Engineer: How does a small helical binder grip a site where exposed hydrophobic side chains lie among charges and open loop backbone? The target is a cupin domain-containing protein from Pedobacter.

Target sequence: MTKQIKQNCGIHFKLTILTSLLLISINSIAQDKIIRKELLTADIGSRVIKKVDVKEIKFRPGQQTGLHRHPCPVISYIVSGAVLFQVEGDTLKTLKAGDVAFEPADKRIIRFDNASKTKPLVFIPYYLINNEKVLIEMLPLKPKE

Starting minibinder: GRAEQARRIQFLISMLEFYMAAANLNEDQKRRGAALRRRLKAMRRDGGDADEANRLLQAYFRRTQREQ

This is the structural model for those sequences.
């Protein structure tokens, strides 16, 4: 009985040490890594960029933008809330906090609307500007479709 | 119907508000935008014509974009 108790205690001690060493190793690996999340890779072609204009924009619940385009590329980080986002030729997407939208230069932006009727949308657009003075062109709405 | 016209005018007001917030407007353009916003709100309230509201908004956009 005493020999069996001592042997079982030794087995539990070795298993506890092995389990602890495994947990320490897993934790050490996590601490040694920089966490990287890929958000966007966008082809902007051969462009001269002379300045970057950065804004923080808050949309009220239900805020819509209408059809528009930008003469320069625009990259937007979503800080909070959600946006209904569509470039012409692409499918409609819902982007949330932590996501990035890309609006190519001169492409028609079908939607960039607050997805919520109850919550604000906050986002940060980065305008990649050469010499453009006019950053937004509002476009006429098509009659019914 | 009246409700459809009001929803269409509300959308035009939303477009104007976005443009005024996002575009780099001078003080005269801001004043004209604010006056137009008040007019569109009155049209929405009073059962105004959404096609006329759209014509007013498009004229504002064309003029303002030419001036920049």
């Amino acid at each position: 009985m005493t020999k069996q108790i001592k042997q079982n205690c030794g087995i539990h001690f070795k298993l506890t040490i092995l389990t602890s060493l495994l947990l320490i190793s897993i934790n050490s690996i996590a601490q040694d890594k920089i966490i990287r999340k890929e958000l966007l890779t966008a082809d902007i072609g051969s462009r001269v960029i002379k300045k970057v204009d950065v804004k923080e924009i808050k949309f009220r619940p239900g805020q819509q933008t209408g059809l528009h385009r930008h003469p320069c590329p625009v990259i937007s980080y979503i800080v909070s809330g959600a946006v209904l986002f569509q470039v012409e030729g692409d499918t409609l997407k819902t982007l949330k906090a932590g996501d990035v939208a890309f609006e190519p230069a001169d492409k028609r932006i079908i939607r960039f609307d607050n997805a919520s009727k109850t919550k604000p949308l906050v986002f940060i657009p980065y305008y990649l500007i050469n010499n453009e003075k006019v950053l937004i062109e509002m476009l006429p709405l098509k009659p019914k479709e | 119907g009246r409700a459809e016209q009001a929803r269409r005018i509300q959308f035009l007001i939303s477009m104007l508000e976005f443009y005024m917030a996002a575009a780099n407007l001078n003080e005269d353009q801001k004043r004209r935008g604010a006056a137009l916003r008040r007019r569109l709100k009155a049209m929405r309230r009073d059962g105004g014509d959404a096609d006329e509201a759209n014509r007013l908004l498009q004229a504002y956009f064309r003029r303002t974009q030419r001036e920049q």

Analyst: It has to cover the greasy parts without stranding polar groups. At the start, the binder's first helix lays F11, M15, F18 and Y19 across target loops around Q64 to H68 and I136 to L141. Its third helix adds F61 and Q65. All structures and changes in binding here are computed, with none measured.

Engineer: What does L12A/Q65K do, in the binder's first and third helices?

Analyst: It comes out level in the prediction. L12 only grazes target L141, so alanine sacrifices little. K65 forms a salt bridge with target E137, replacing glutamine's packing there and its hydrogen bond to the M138 backbone. The starting design remains the incumbent.

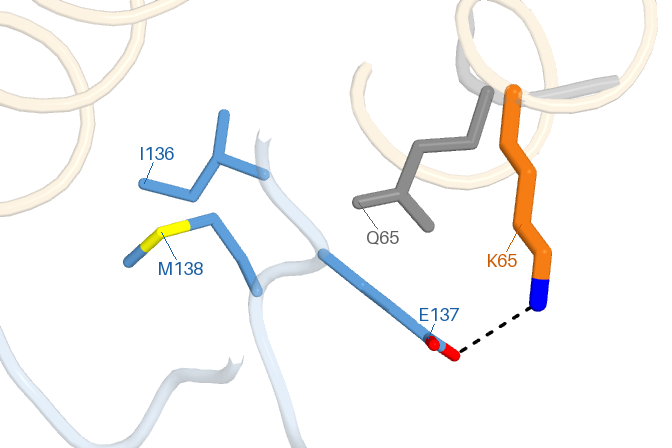
Q65K near target I136, E137 and M138, with the old side chain gray, the new one orange and target residues blue. In every panel, a dashed line is a polar contact in that particular model; the text follows the consensus of the predictions, so the two can differ.

Engineer: And A23S/Q65P?

Analyst: The prediction is about even. Loop residue 23 skims target I136 either way. Proline gives up Q65's contacts, while binder A22 settles against target I136 and binder N24 hydrogen-bonds to target D53, possibly compensating.

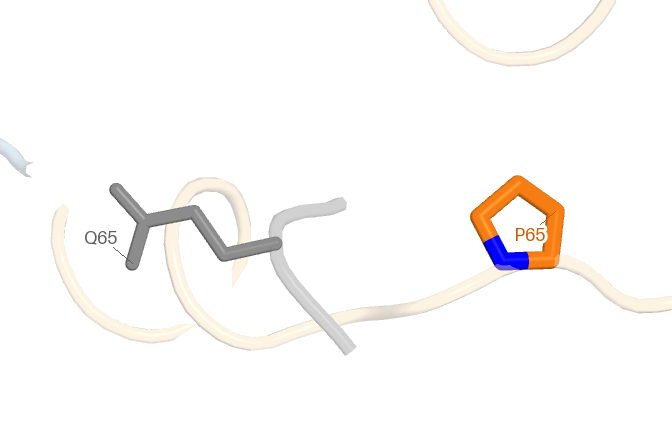
Q65P, with the old binder laid onto the new pose and no target residue near enough to draw.

Engineer: What about Q65S alone?

Analyst: Again there is no real predicted change. Serine merely brushes target V134, so glutamine's contacts with target E137 and M138 seem dispensable here.

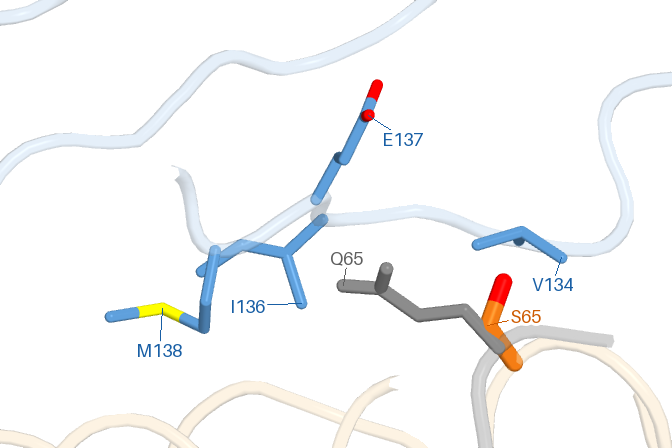
Q65S with target V134, I136, E137 and M138.

Engineer: A22S, at the end of the first helix?

Analyst: This mutant ties with the incumbent in the prediction. Alanine lightly touches target K55 and I136. Serine rests more fully on I136, but a hydroxyl probably gains little from a hydrocarbon neighbour.

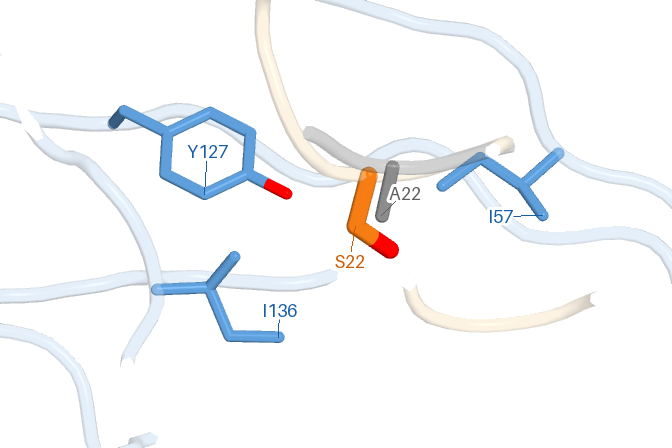
A22S with target I57, Y127 and I136.

Engineer: How does F18H fare in that helix?

Analyst: It comes out far behind in the prediction. F18 nestles among target F59, T65, H68, I136 and M138, and with histidine no reliable binding arrangement emerges. A smaller, polar ring probably suits this largely hydrophobic pocket poorly.

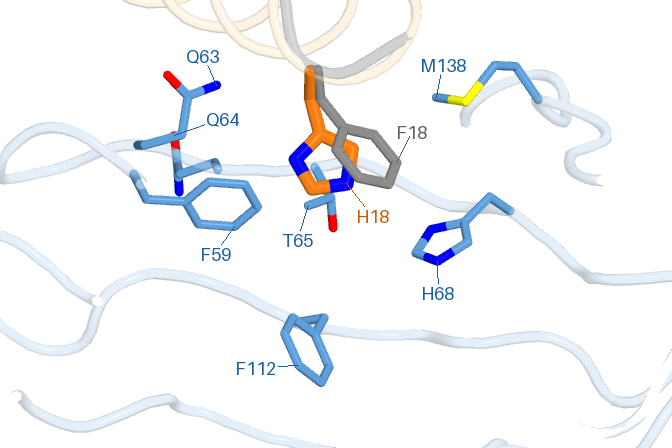
F18H laid onto the earlier design's pose, with target F59, Q63, Q64, T65, H68 and M138 among the residues drawn.

Engineer: And M15Y, a turn earlier?

Analyst: The prediction puts it far behind. Tyrosine keeps methionine's contacts with target G66, M138 and L141, adds T65, and hydrogen-bonds to the L67 and L139 backbone. Meanwhile binder Q65 loses its hold on target E137 and M138, though that loss is tolerated in Q65S. The contacts leave the drop unexplained; perhaps the rigid ring crowds the loops.

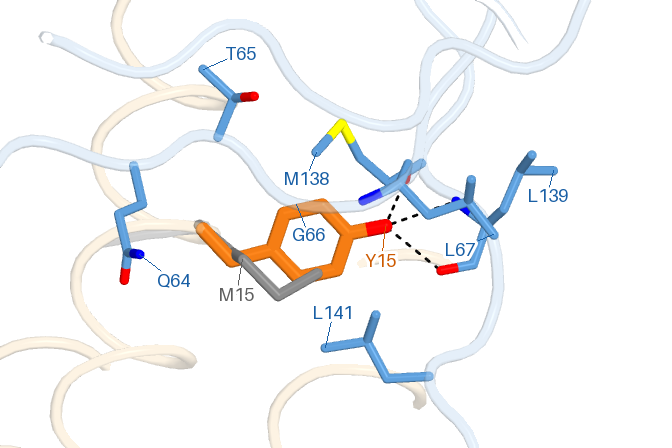
M15Y with target Q64 to L67, M138, L139 and L141.

Engineer: F11L, further back along the helix?

Analyst: It comes out level in the prediction. Leucine loses the ring's contact with target G66 but still covers Q64 and L141, which apparently suffices.

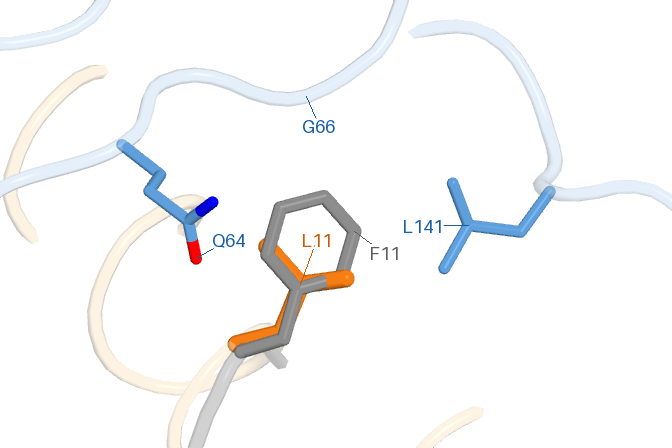
F11L with target Q64, G66 and L141.

Engineer: What happens with L12E/A23L?

Analyst: The pair falls behind in the prediction. Glutamate loses leucine's faint touch on target L141, while L23 lies against target I136 more fully than alanine. The added charge or the added bulk could be responsible, and this mutant cannot separate them.

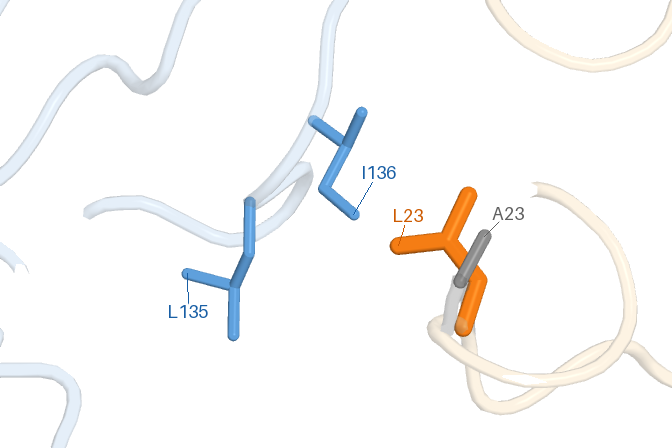
A23L with target L135 and I136.

Engineer: And N54E, in the third helix?

Analyst: It comes out ahead in the prediction and becomes the incumbent. Asparagine has no lasting target contact, whereas glutamate reaches target L141, and binder A22 now leans on target I136. No salt bridge appears, so the longer side chain's reach may be what helps.

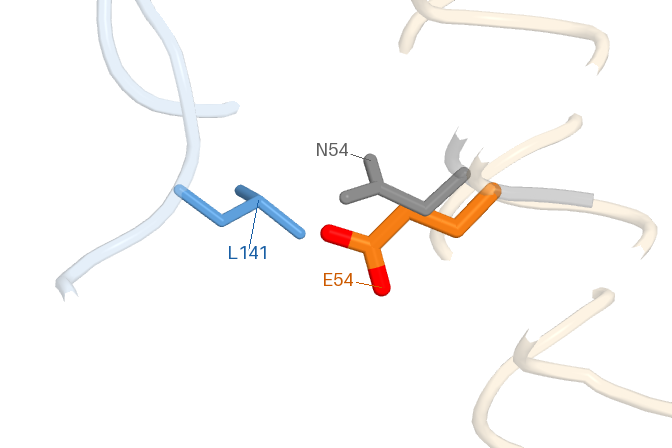
N54E beside target L141.

Engineer: What does F18E do on that background?

Analyst: It lands far behind in the prediction, with no dependable placement on the target. Glutamate removes the ring from the pocket around target F59, I136 and M138, and burying a charge there would be costly. As with histidine, the site seems to need a nonpolar occupant.

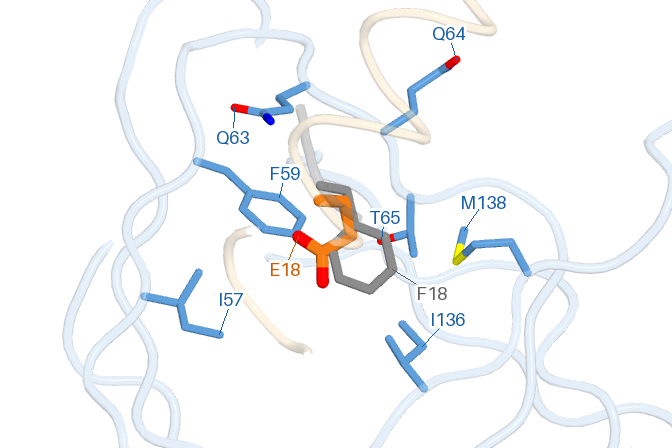
F18E with target I57, F59, Q63 to T65, I136 and M138.

Engineer: S14H/E54M, in the first and third helices?

Analyst: Together they come out far behind in the prediction. H14 keeps serine's backbone hydrogen bond to target Q63 and its contact with Q64, and also presses on Q63. M54 scarcely reaches target L141, where glutamate sits snugly. Binder A22 leaves target I136, while binder N24 bonds to target K55. Crowding at 14 and looser packing at 54 are both plausible causes.

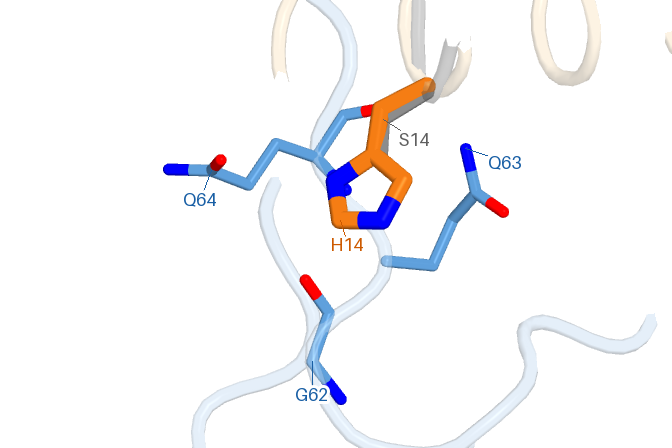
S14H with target G62, Q63 and Q64.

Engineer: How about Q58F, in the third helix?

Analyst: The prediction puts it ahead, so it joins E54 in the incumbent. Glutamine only skirts target L139 to L141; phenylalanine lies across M138, L139 and P140, plausibly shielding that hydrophobic stretch from water. Binder N24 also gains hydrogen bonds to target D53 and K55. Binder A22 leaves target I136, and binder Q65 shifts from target E137 and M138 to V134.

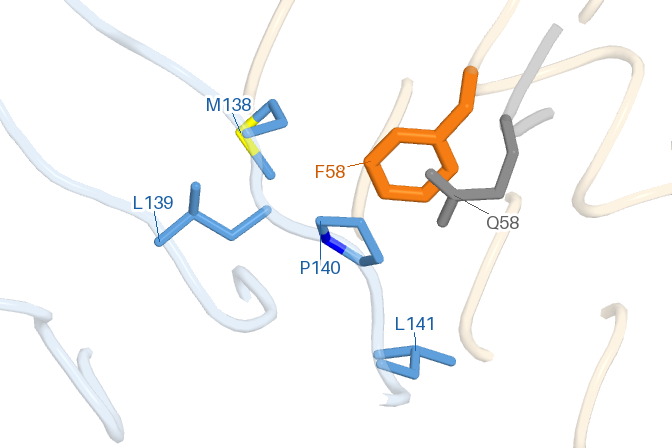
Q58F with target M138 to L141.

Engineer: And A23L/N24W, in the loop after the first helix?

Analyst: This mutant comes out behind in the prediction. L23 goes beyond alanine's light touch, meeting target L135 and I136 and making a backbone hydrogen bond to K55. W24 keeps a hydrogen bond to target D53 but trades asparagine's bond to K55 for packing. Both mutants containing A23L trail, which makes it suspect, though it never appears alone.

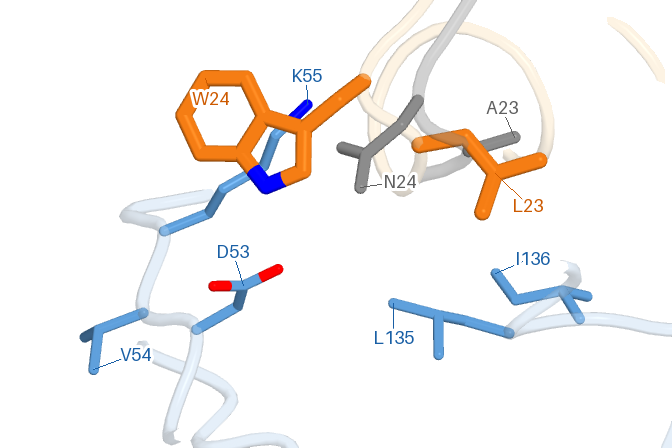
N24W and A23L with target D53 to K55, L135 and I136.

Engineer: F61W, in the third helix?

Analyst: In the prediction it drops far behind. Phenylalanine rests on target M138; tryptophan does too, adding E137 and a hydrogen bond to the I136 backbone. Those contacts do not account for the result, but the larger ring may strain the fit between the binder's helices.

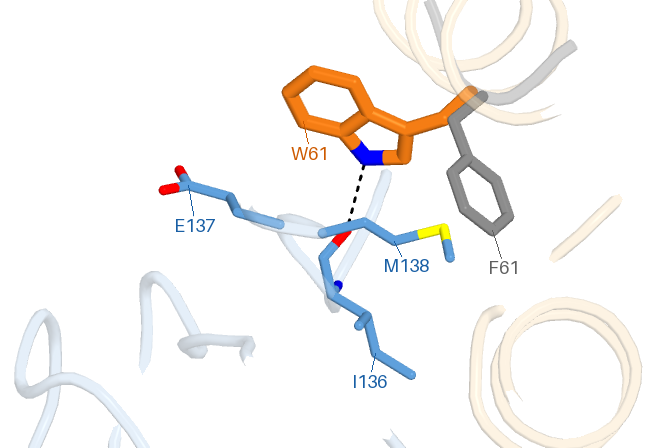
F61W with target I136, E137 and M138.

Engineer: What about M15Q/Q65M?

Analyst: The pair comes out ahead in the prediction and is carried forward. Q15 keeps methionine's contacts with target G66 and M138 but loses L141. M65 extends glutamine's contact with target V134 to E137, while binder Q68 leaves V134. Glutamine may suit the exposed loop backbone, and methionine the valine, but neither mutation can be credited alone.

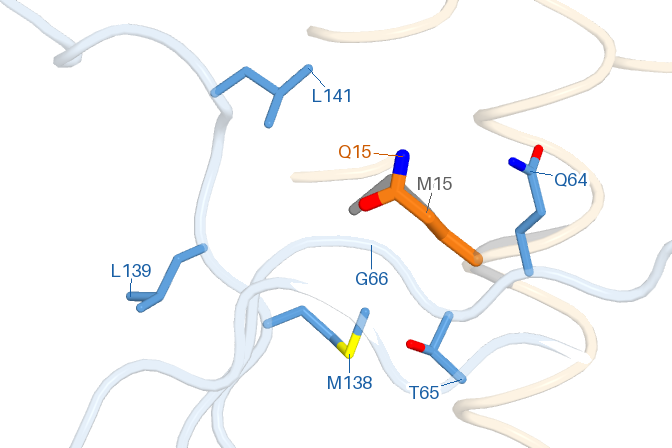
M15Q with target Q64 to G66, M138, L139 and L141.

Engineer: And Y19F, in the first helix?

Analyst: It comes out behind in the prediction. The ring still covers target I136 and M138 and adds V134, which binder Q68 also regains. However, binder N24 loses its hydrogen bond to target K55. Removing the hydroxyl may shift the neighbouring loop, though no direct bond from that hydroxyl explains it.

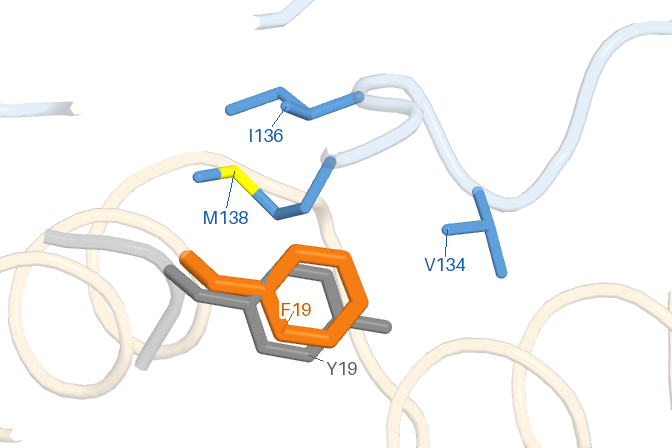
Y19F with target V134, I136 and M138.

Engineer: Which design is best overall?

Analyst: The one carrying M15Q/N54E/Q58F/Q65M, which comes out far ahead of the start in the prediction, with a confidently modelled interface.

Its sequence: GRAEQARRIQFLISQLEFYMAAANLNEDQKRRGAALRRRLKAMRRDGGDADEAERLLFAYFRRTMREQ

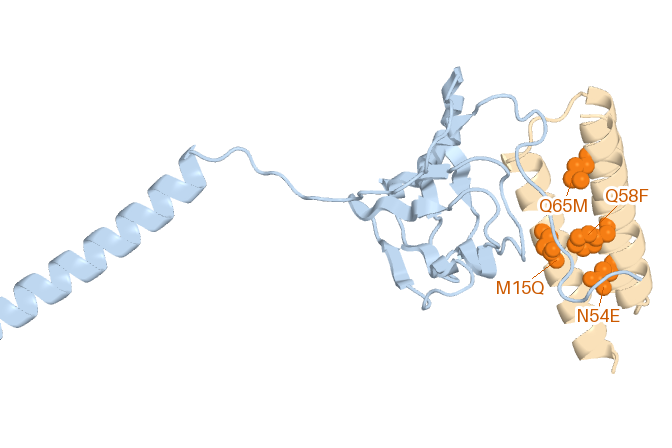
The whole final complex, target pale blue and binder pale orange, with side chains that differ from the start as orange spheres.

Engineer: So what does this target want from a binder?

Analyst: The predictions favor hydrophobic cover around target I136 and M138: binder F18 in its pocket, Y19 and F61 alongside, and F58 extending over target L139 and P140. They favor glutamate over asparagine at binder position 54, although its contact with target L141 does not persist, and flexible Q15 and M65 as a pair. Position 11 accepts phenylalanine or leucine, while small S14 and polar N24 supply hydrogen bonds at the edges. They disfavor polar or charged replacements at 18, larger rings at 15 and 61, removing the hydroxyl at 19, and possibly bulk at 14, 23 and 24. Extra contacts alone do not ensure better predicted binding.